Designing a minibinder against a Microbacterium Htaa domain

How does a small helical protein hold a surface made of tyrosine rings, methionine, leucine and exposed backbone, with a few charges nearby? Nonpolar groups need covering, yet any polar group that gets covered needs a partner to replace the water it loses. That is the problem posed by this site on an Htaa domain-containing protein from Microbacterium.

The target sequence: MDAYLEWSIKLSLLMYASTAPGGSIRAEGVTSVDGQFRFPLAPSLGGTDEYASTGSVTLFAHYGMPLTTFSSLRVHRSADEGWLLSNSPTEGNPVDAFRLGAPSGTGAALVFDDVTLTETGAEMFAGYYKAGEIFDPIDIQFPC

The starting binder, a 71-residue minibinder: SKEEWEEIRDLYLRVKSKAPNSKEPKEVLRMYYQLFGPDGPQPEEVKGLSEEEKIELVLKALKEALAKVEQ

Every structure and outcome here is computed, by comparing predicted interfaces, and none is measured. Each candidate is made from the working design, the best so far, and judged against it.

1. Is Y33H predicted to enhance affinity, reduce it, or leave it alone? To reduce it, and severely. Y33, on the binder's second helix, rests against the target's L67, F125 and Y128. With histidine there, the complex cannot be modelled reliably. A smaller, more polar ring is probably a poor match for these nonpolar neighbours, so tyrosine stays.

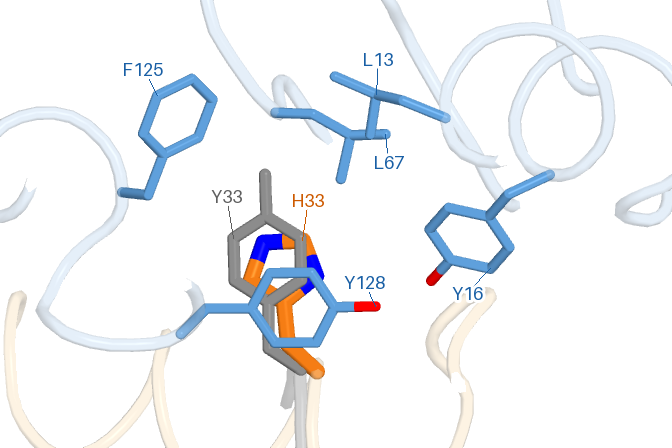
Y33H near the target's L67, F125 and Y128, with the old side chain in gray, the new one in orange and target residues in blue. In every panel, a dashed line is a polar contact in that particular model; the discussion ignores those that don't recur across predictions.

2. Can R9E+L13I+L29E out-bind the working design in the prediction? No, it falls far short, with no dependable binding geometry. On the first helix, R9 hydrogen-bonds to the backbone of target Y63 and lies along G64 and M65, while L13 touches target P66. On the second, L29 meets target A126. Glutamate cannot donate arginine's hydrogen bond, and at position 29 it puts charge into a nonpolar contact, but we cannot apportion the blame.

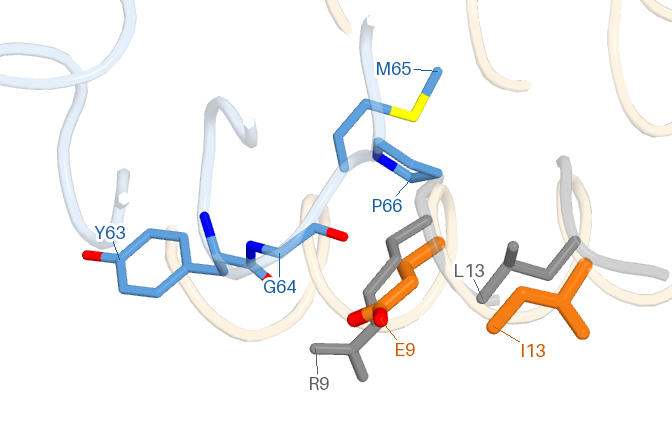
R9E and L13I, laid onto the earlier design's pose, beside target Y63, G64, M65 and P66.

3. Is W5F+R9E+K26P a predicted improvement? No, it is a long step backward, and its placement on the target is uncertain. Binder W5 leans on target H62 and Y63, and binder K26 forms a salt bridge with target E123. Proline removes that charge and may disturb the second helix. R9E is common to this setback and the previous one, which makes it a suspect without proving the case.

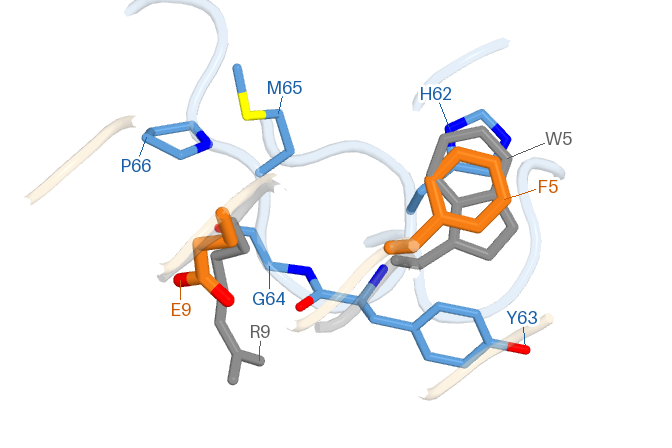
R9E and W5F beside target H62, Y63, G64, M65 and P66.

4. Could Q34E cost the binder some of its grip? No, the predicted grip tightens. On the second helix, glutamine and glutamate alike only graze target Y128, so the contacts do not explain the gain. The added negative charge may suit its wider surroundings. Q34E enters the working design.

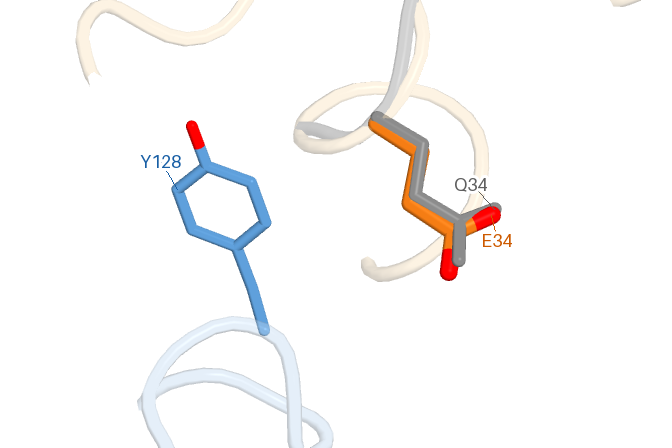
Q34E beside target Y128.

5. How should we classify W5F+Y33L+G40K? As affinity-enhancing, by prediction. Binder F5 keeps tryptophan's contacts with target H62 and Y63. L33 stays against target Y128 but gives up L67 and F125. In the loop after the second helix, where glycine hardly reached the target, K40 lies along Y128 and Y129 and forms a salt bridge with E133. Binder E34 also settles against Y128, although L29, P38 and D39 each give up some contact. Lysine's reach is an appealing explanation, but the substitutions arrive together, and all are carried forward.

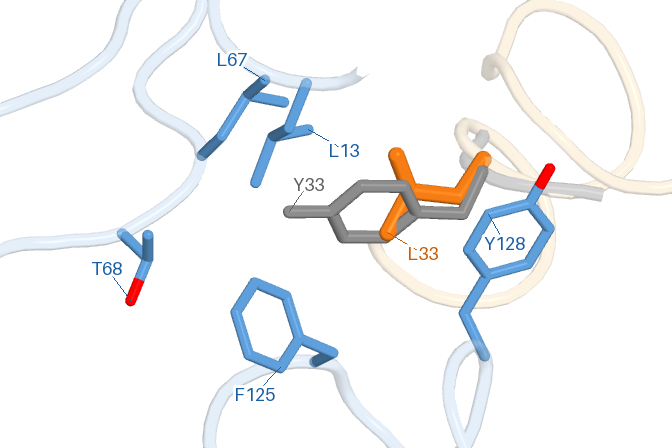
Y33L among target L13, L67, T68, F125 and Y128.

6. Can E56K out-bind the working design? No, the prediction is a tie. Position 56 is on the binder's third helix, and neither side chain keeps any lasting contact with the target. Even a charge reversal seems to matter little here, and E56 remains.

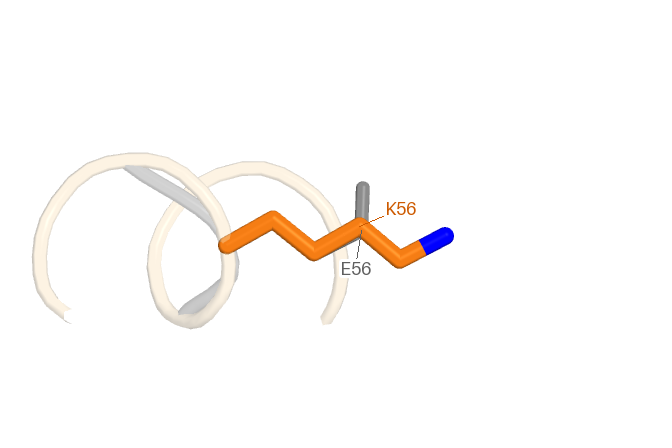
E56K, with no target residue close enough to draw.

7. Is Y32W+D39Q an improvement in modelled binding? No, it is a large step backward, leaving no trustworthy model of the complex. Binder Y32, on the second helix, nestles against target A61, M65 and L67 and hydrogen-bonds to H62. Binder D39, in the loop, hydrogen-bonds to target S12 and Y129. Tryptophan may be too bulky, and glutamine changes both reach and charge. Either could be responsible.

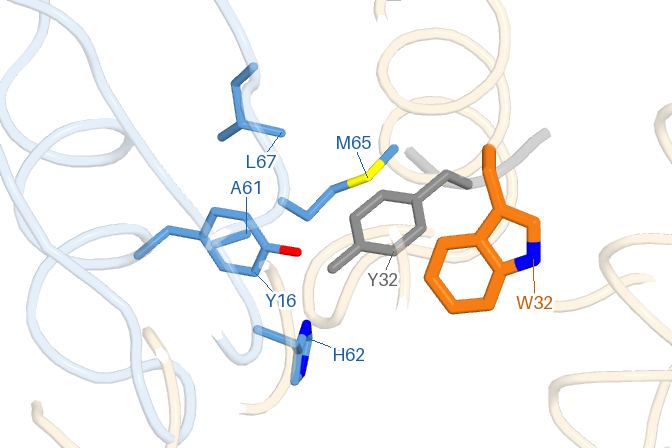
Y32W, laid onto the earlier design's pose, among target Y16, A61, H62, M65 and L67.

8. Could L29V loosen the binder's hold? Yes, the computed hold weakens. Binder L29 only brushes target M65, P66, L67, M124 and A126. Valine makes a definite contact with L67, and binder Y32 and L33 gain contacts too, so the contacts alone do not explain the loss. Perhaps leucine fills the space better, or valine's branching close to the backbone suits the helix less. Leucine stays.

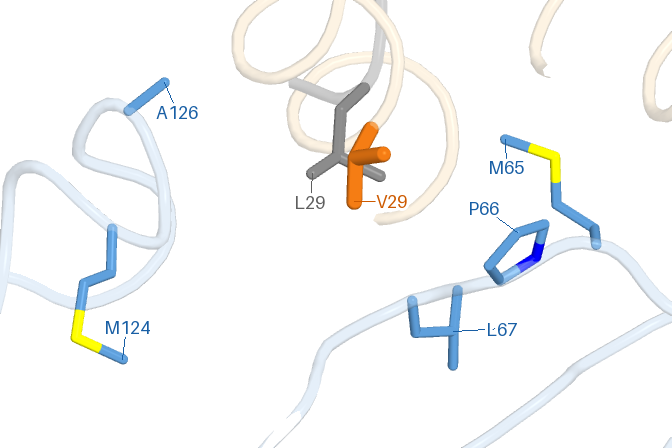
L29V facing target M65, P66, L67, M124 and A126.

9. Where does K26R+K40G fall: enhancing, reducing or neutral? It is predicted to be affinity-reducing. Binder R26 preserves the salt bridge to target E123 and adds contact with A126, as does L29. Glycine at 40, however, gives up the bridge to target E133 and the packing along Y128 and Y129. That loss is the likelier cause, though this pair cannot establish it. Both lysines stay.

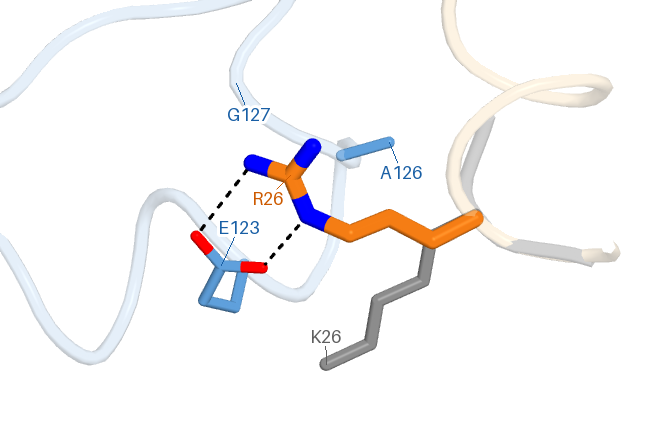
K26R near target E123, A126 and G127.

10. Can F5Y+Y32I bind more tightly than the working design? No, it is predicted to fall short. Binder Y5 touches target H62 and Y63 just as phenylalanine does. I32 keeps only target M65, losing A61, L67 and the hydrogen bonding to H62. Binder F36 also trades its backbone hydrogen bond to target Y16 for a packing contact. The missing ring at 32 looks the more plausible culprit, and neither substitution is kept.

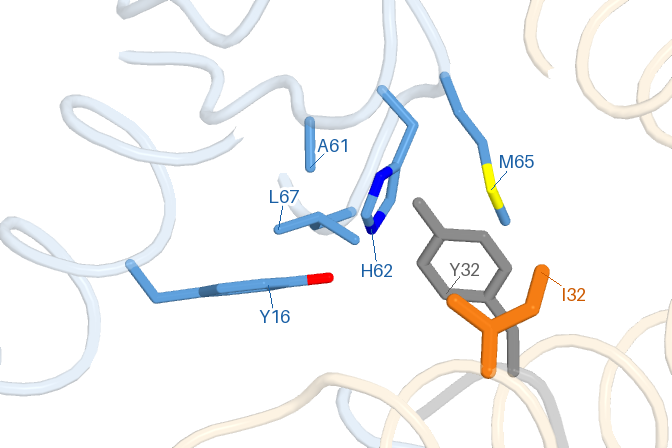
Y32I among target Y16, A61, H62, M65 and L67.

11. Is Y32F+F36Y an improvement? No, its predicted binding is on par. Binder F32 lacks the hydrogen bonds to target H62 but still lies against H62 and M65. Y36, at the end of the second helix, touches target Y16 and H62 without the earlier backbone bond to Y16, while binder G37 gains a backbone bond to target Y128. The ring at 32 may matter more than its hydroxyl, unless these gains mask a loss. The working design is unchanged.

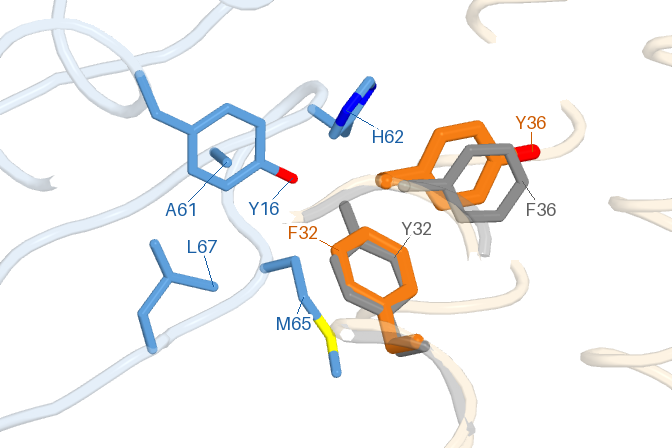
Y32F and F36Y beside target Y16, A61, H62, M65 and L67.

12. Could S1G+M31L+K54R cost the binder some grip? Yes, a great deal in the prediction, which no longer places the binder with confidence. These positions lie at the binder's amino terminus, on its second helix and on its third, and none is in regular contact with the target. The contacts offer no explanation, though a change in the binder's own packing is conceivable.

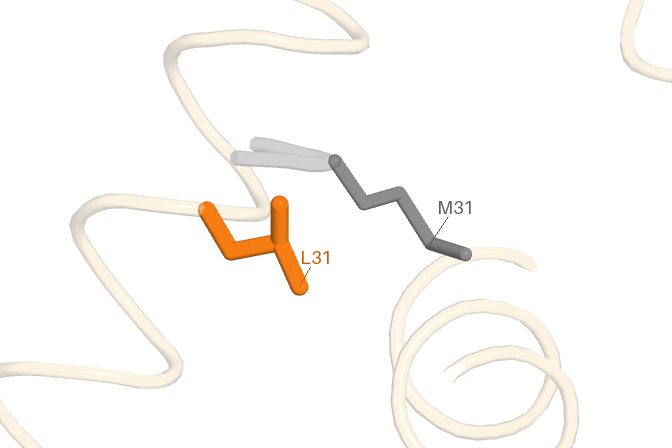
M31L, laid onto the earlier design's pose, with no target residue close enough to draw.

13. Which category fits S1G+V58M? Affinity-enhancing, according to the prediction. Neither the binder's first residue nor position 58, on its third helix, engages the target before or after. Binder L29 does regain its contact with target A126, so methionine might subtly adjust how the helices sit, but the effect is not isolated. Both substitutions join the working design. Since S1G is tolerated here, suspicion for the previous result shifts toward M31L or K54R.

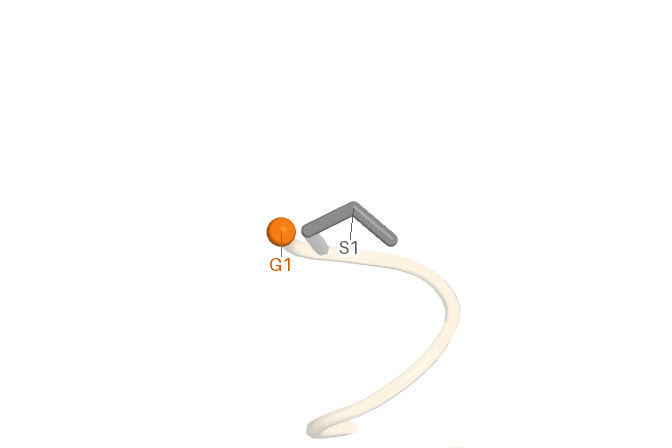
S1G, with no target residue close enough to draw.

14. Can R30E out-bind the working design? No, its computed binding falls short. Binder R30, on the second helix, now hydrogen-bonds to the backbone of target A126 and G127 and lies against both and Y128. It is also close to target K130, so we might expect an opposite charge to help. But glutamate keeps only the A126 contact, and binder K40 exchanges its salt bridge with target E133 for a bond to the Y128 backbone. Arginine's reach and hydrogen bonding apparently outweigh the repulsion, and it stays.

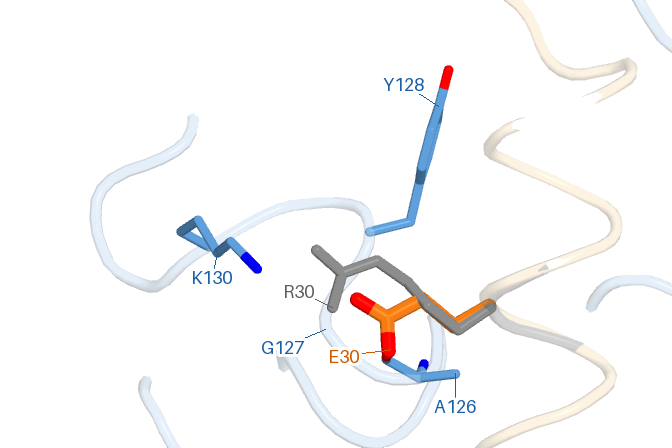
R30E near target A126, G127, Y128 and K130.

15. Is K40G by itself an improvement? No, it is a predicted step backward. Without the side chain, the binder loses its salt bridge to target E133 and its packing along Y128 and Y129, and no other contacts shift. This isolates position 40 and supports our reading of candidates 5 and 9: lysine seems to offer a carbon chain for the rings and a charged tip for the glutamate. It is retained.

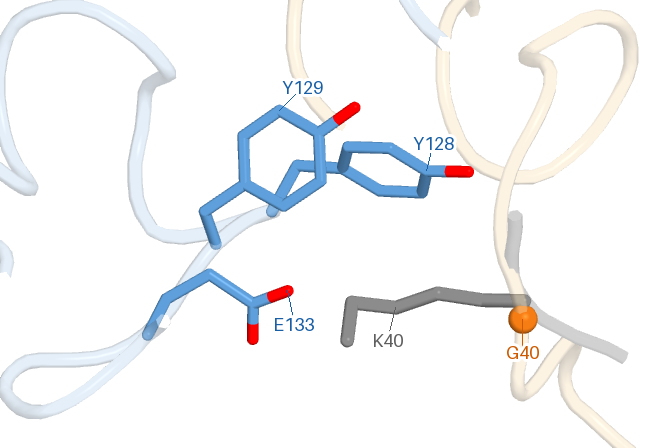
K40G beside target Y128, Y129 and E133.

16. Could E6D+R30K+L33A weaken the binder's grip? Yes, the predicted grip loosens sharply, and no reliable arrangement emerges. Binder E6, on the first helix, touches target Y63. R30 holds the backbone of target A126 and G127, and L33 rests against target Y128. Each replacement is shorter, and lysine has fewer hydrogen-bond donors than arginine. The binder may simply be unable to reach its partners, though we cannot say which change matters most.

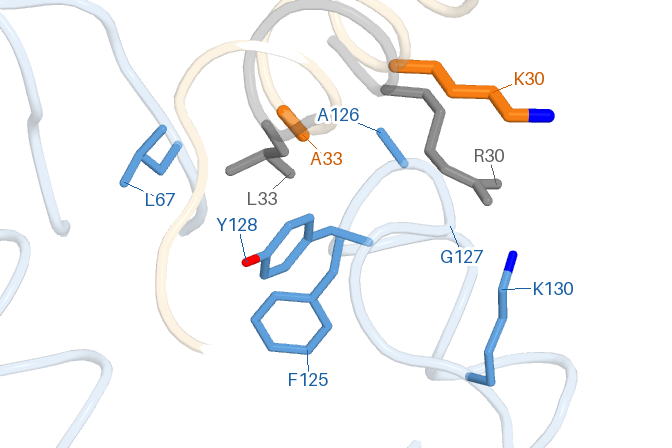
R30K and L33A near target L67, F125, A126, G127, Y128 and K130.

17. How does R30E+P38L rate? As strongly affinity-reducing in the prediction. Binder E30 again loses the backbone bonds to target A126 and G127, and the K40 bridge to target E133 again breaks. In the binder's loop, L38 still touches target Y16 but lacks the backbone hydrogen bond that P38 makes to target Y128. The drop exceeds that for R30E alone, suggesting that proline's rigidity helps position the loop. Neither substitution is adopted.

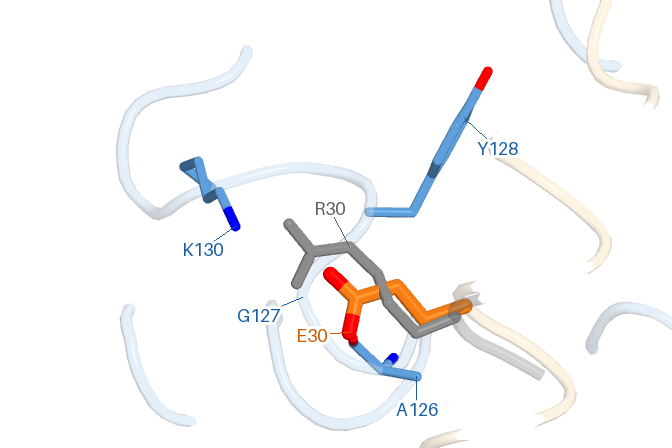
R30E beside target A126, G127, Y128 and K130.

18. Can E34Q+D39N out-bind the working design? No, it falls short in the prediction. Each substitution turns a binder carboxylate into a neutral amide. Q34 only skims target Y128, and N39 loses aspartate's hydrogen bonds to target S12 and Y129. Binder R30 and K40 also shed some packing. Aspartate may be the better acceptor for those hydroxyls, but E34Q undoes an earlier gain, so both changes could contribute.

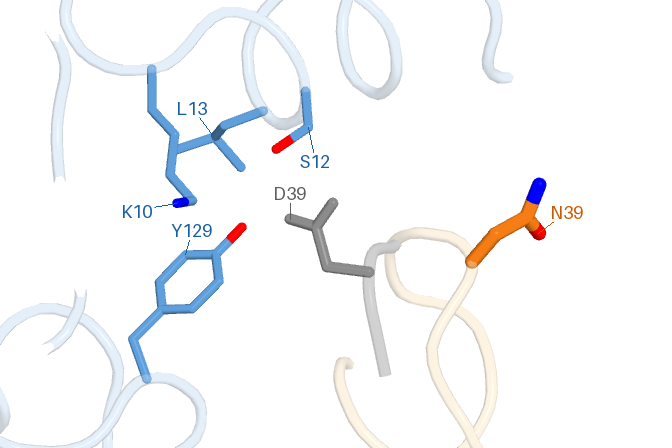
D39N near target K10, S12, L13 and Y129.

The best design overall is candidate 13, carrying S1G+W5F+Y33L+Q34E+G40K+V58M. It is predicted to bind far better than the starting binder, with a confidently modelled interface.

Its sequence: GKEEFEEIRDLYLRVKSKAPNSKEPKEVLRMYLELFGPDKPQPEEVKGLSEEEKIELMLKALKEALAKVEQ

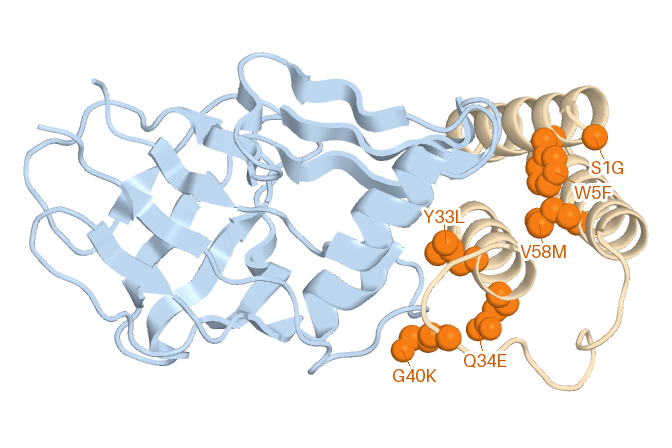
The whole final complex, with the target in pale blue, the binder in pale orange and the side chains that differ from the start as orange spheres.

So what does this target want? The predictions favor a binder whose second helix and following loop engage the target's stretch from E123 to E133. The clearest evidence supports arginine at binder position 30 for the backbone of A126 and G127, and lysine at 40 for Y128, Y129 and E133. They also favor leucine at 29, a largely nonpolar side chain at 33 and glutamate at 34. Evidence from combined substitutions points to a tyrosine or phenylalanine ring at 32 near target H62 and M65, proline at 38, and aspartate at 39 for target S12 and Y129.

The favored design also keeps K26 opposite target E123 and F36 beside target Y16. Its first helix offers an aromatic ring at 5 to target H62 and Y63, R9 to the Y63 backbone, and Y12 and L13 to target P66, although none of these is tested alone.

The predictions argue against histidine at binder position 33, valine at 29, glutamate at 30 and glycine at 40. More tentatively, they discourage glutamate at 9, tryptophan or isoleucine at 32, leucine at 38 and amides at 39. They also call for care away from the interface, where substitutions can shift computed binding in either direction without touching the target.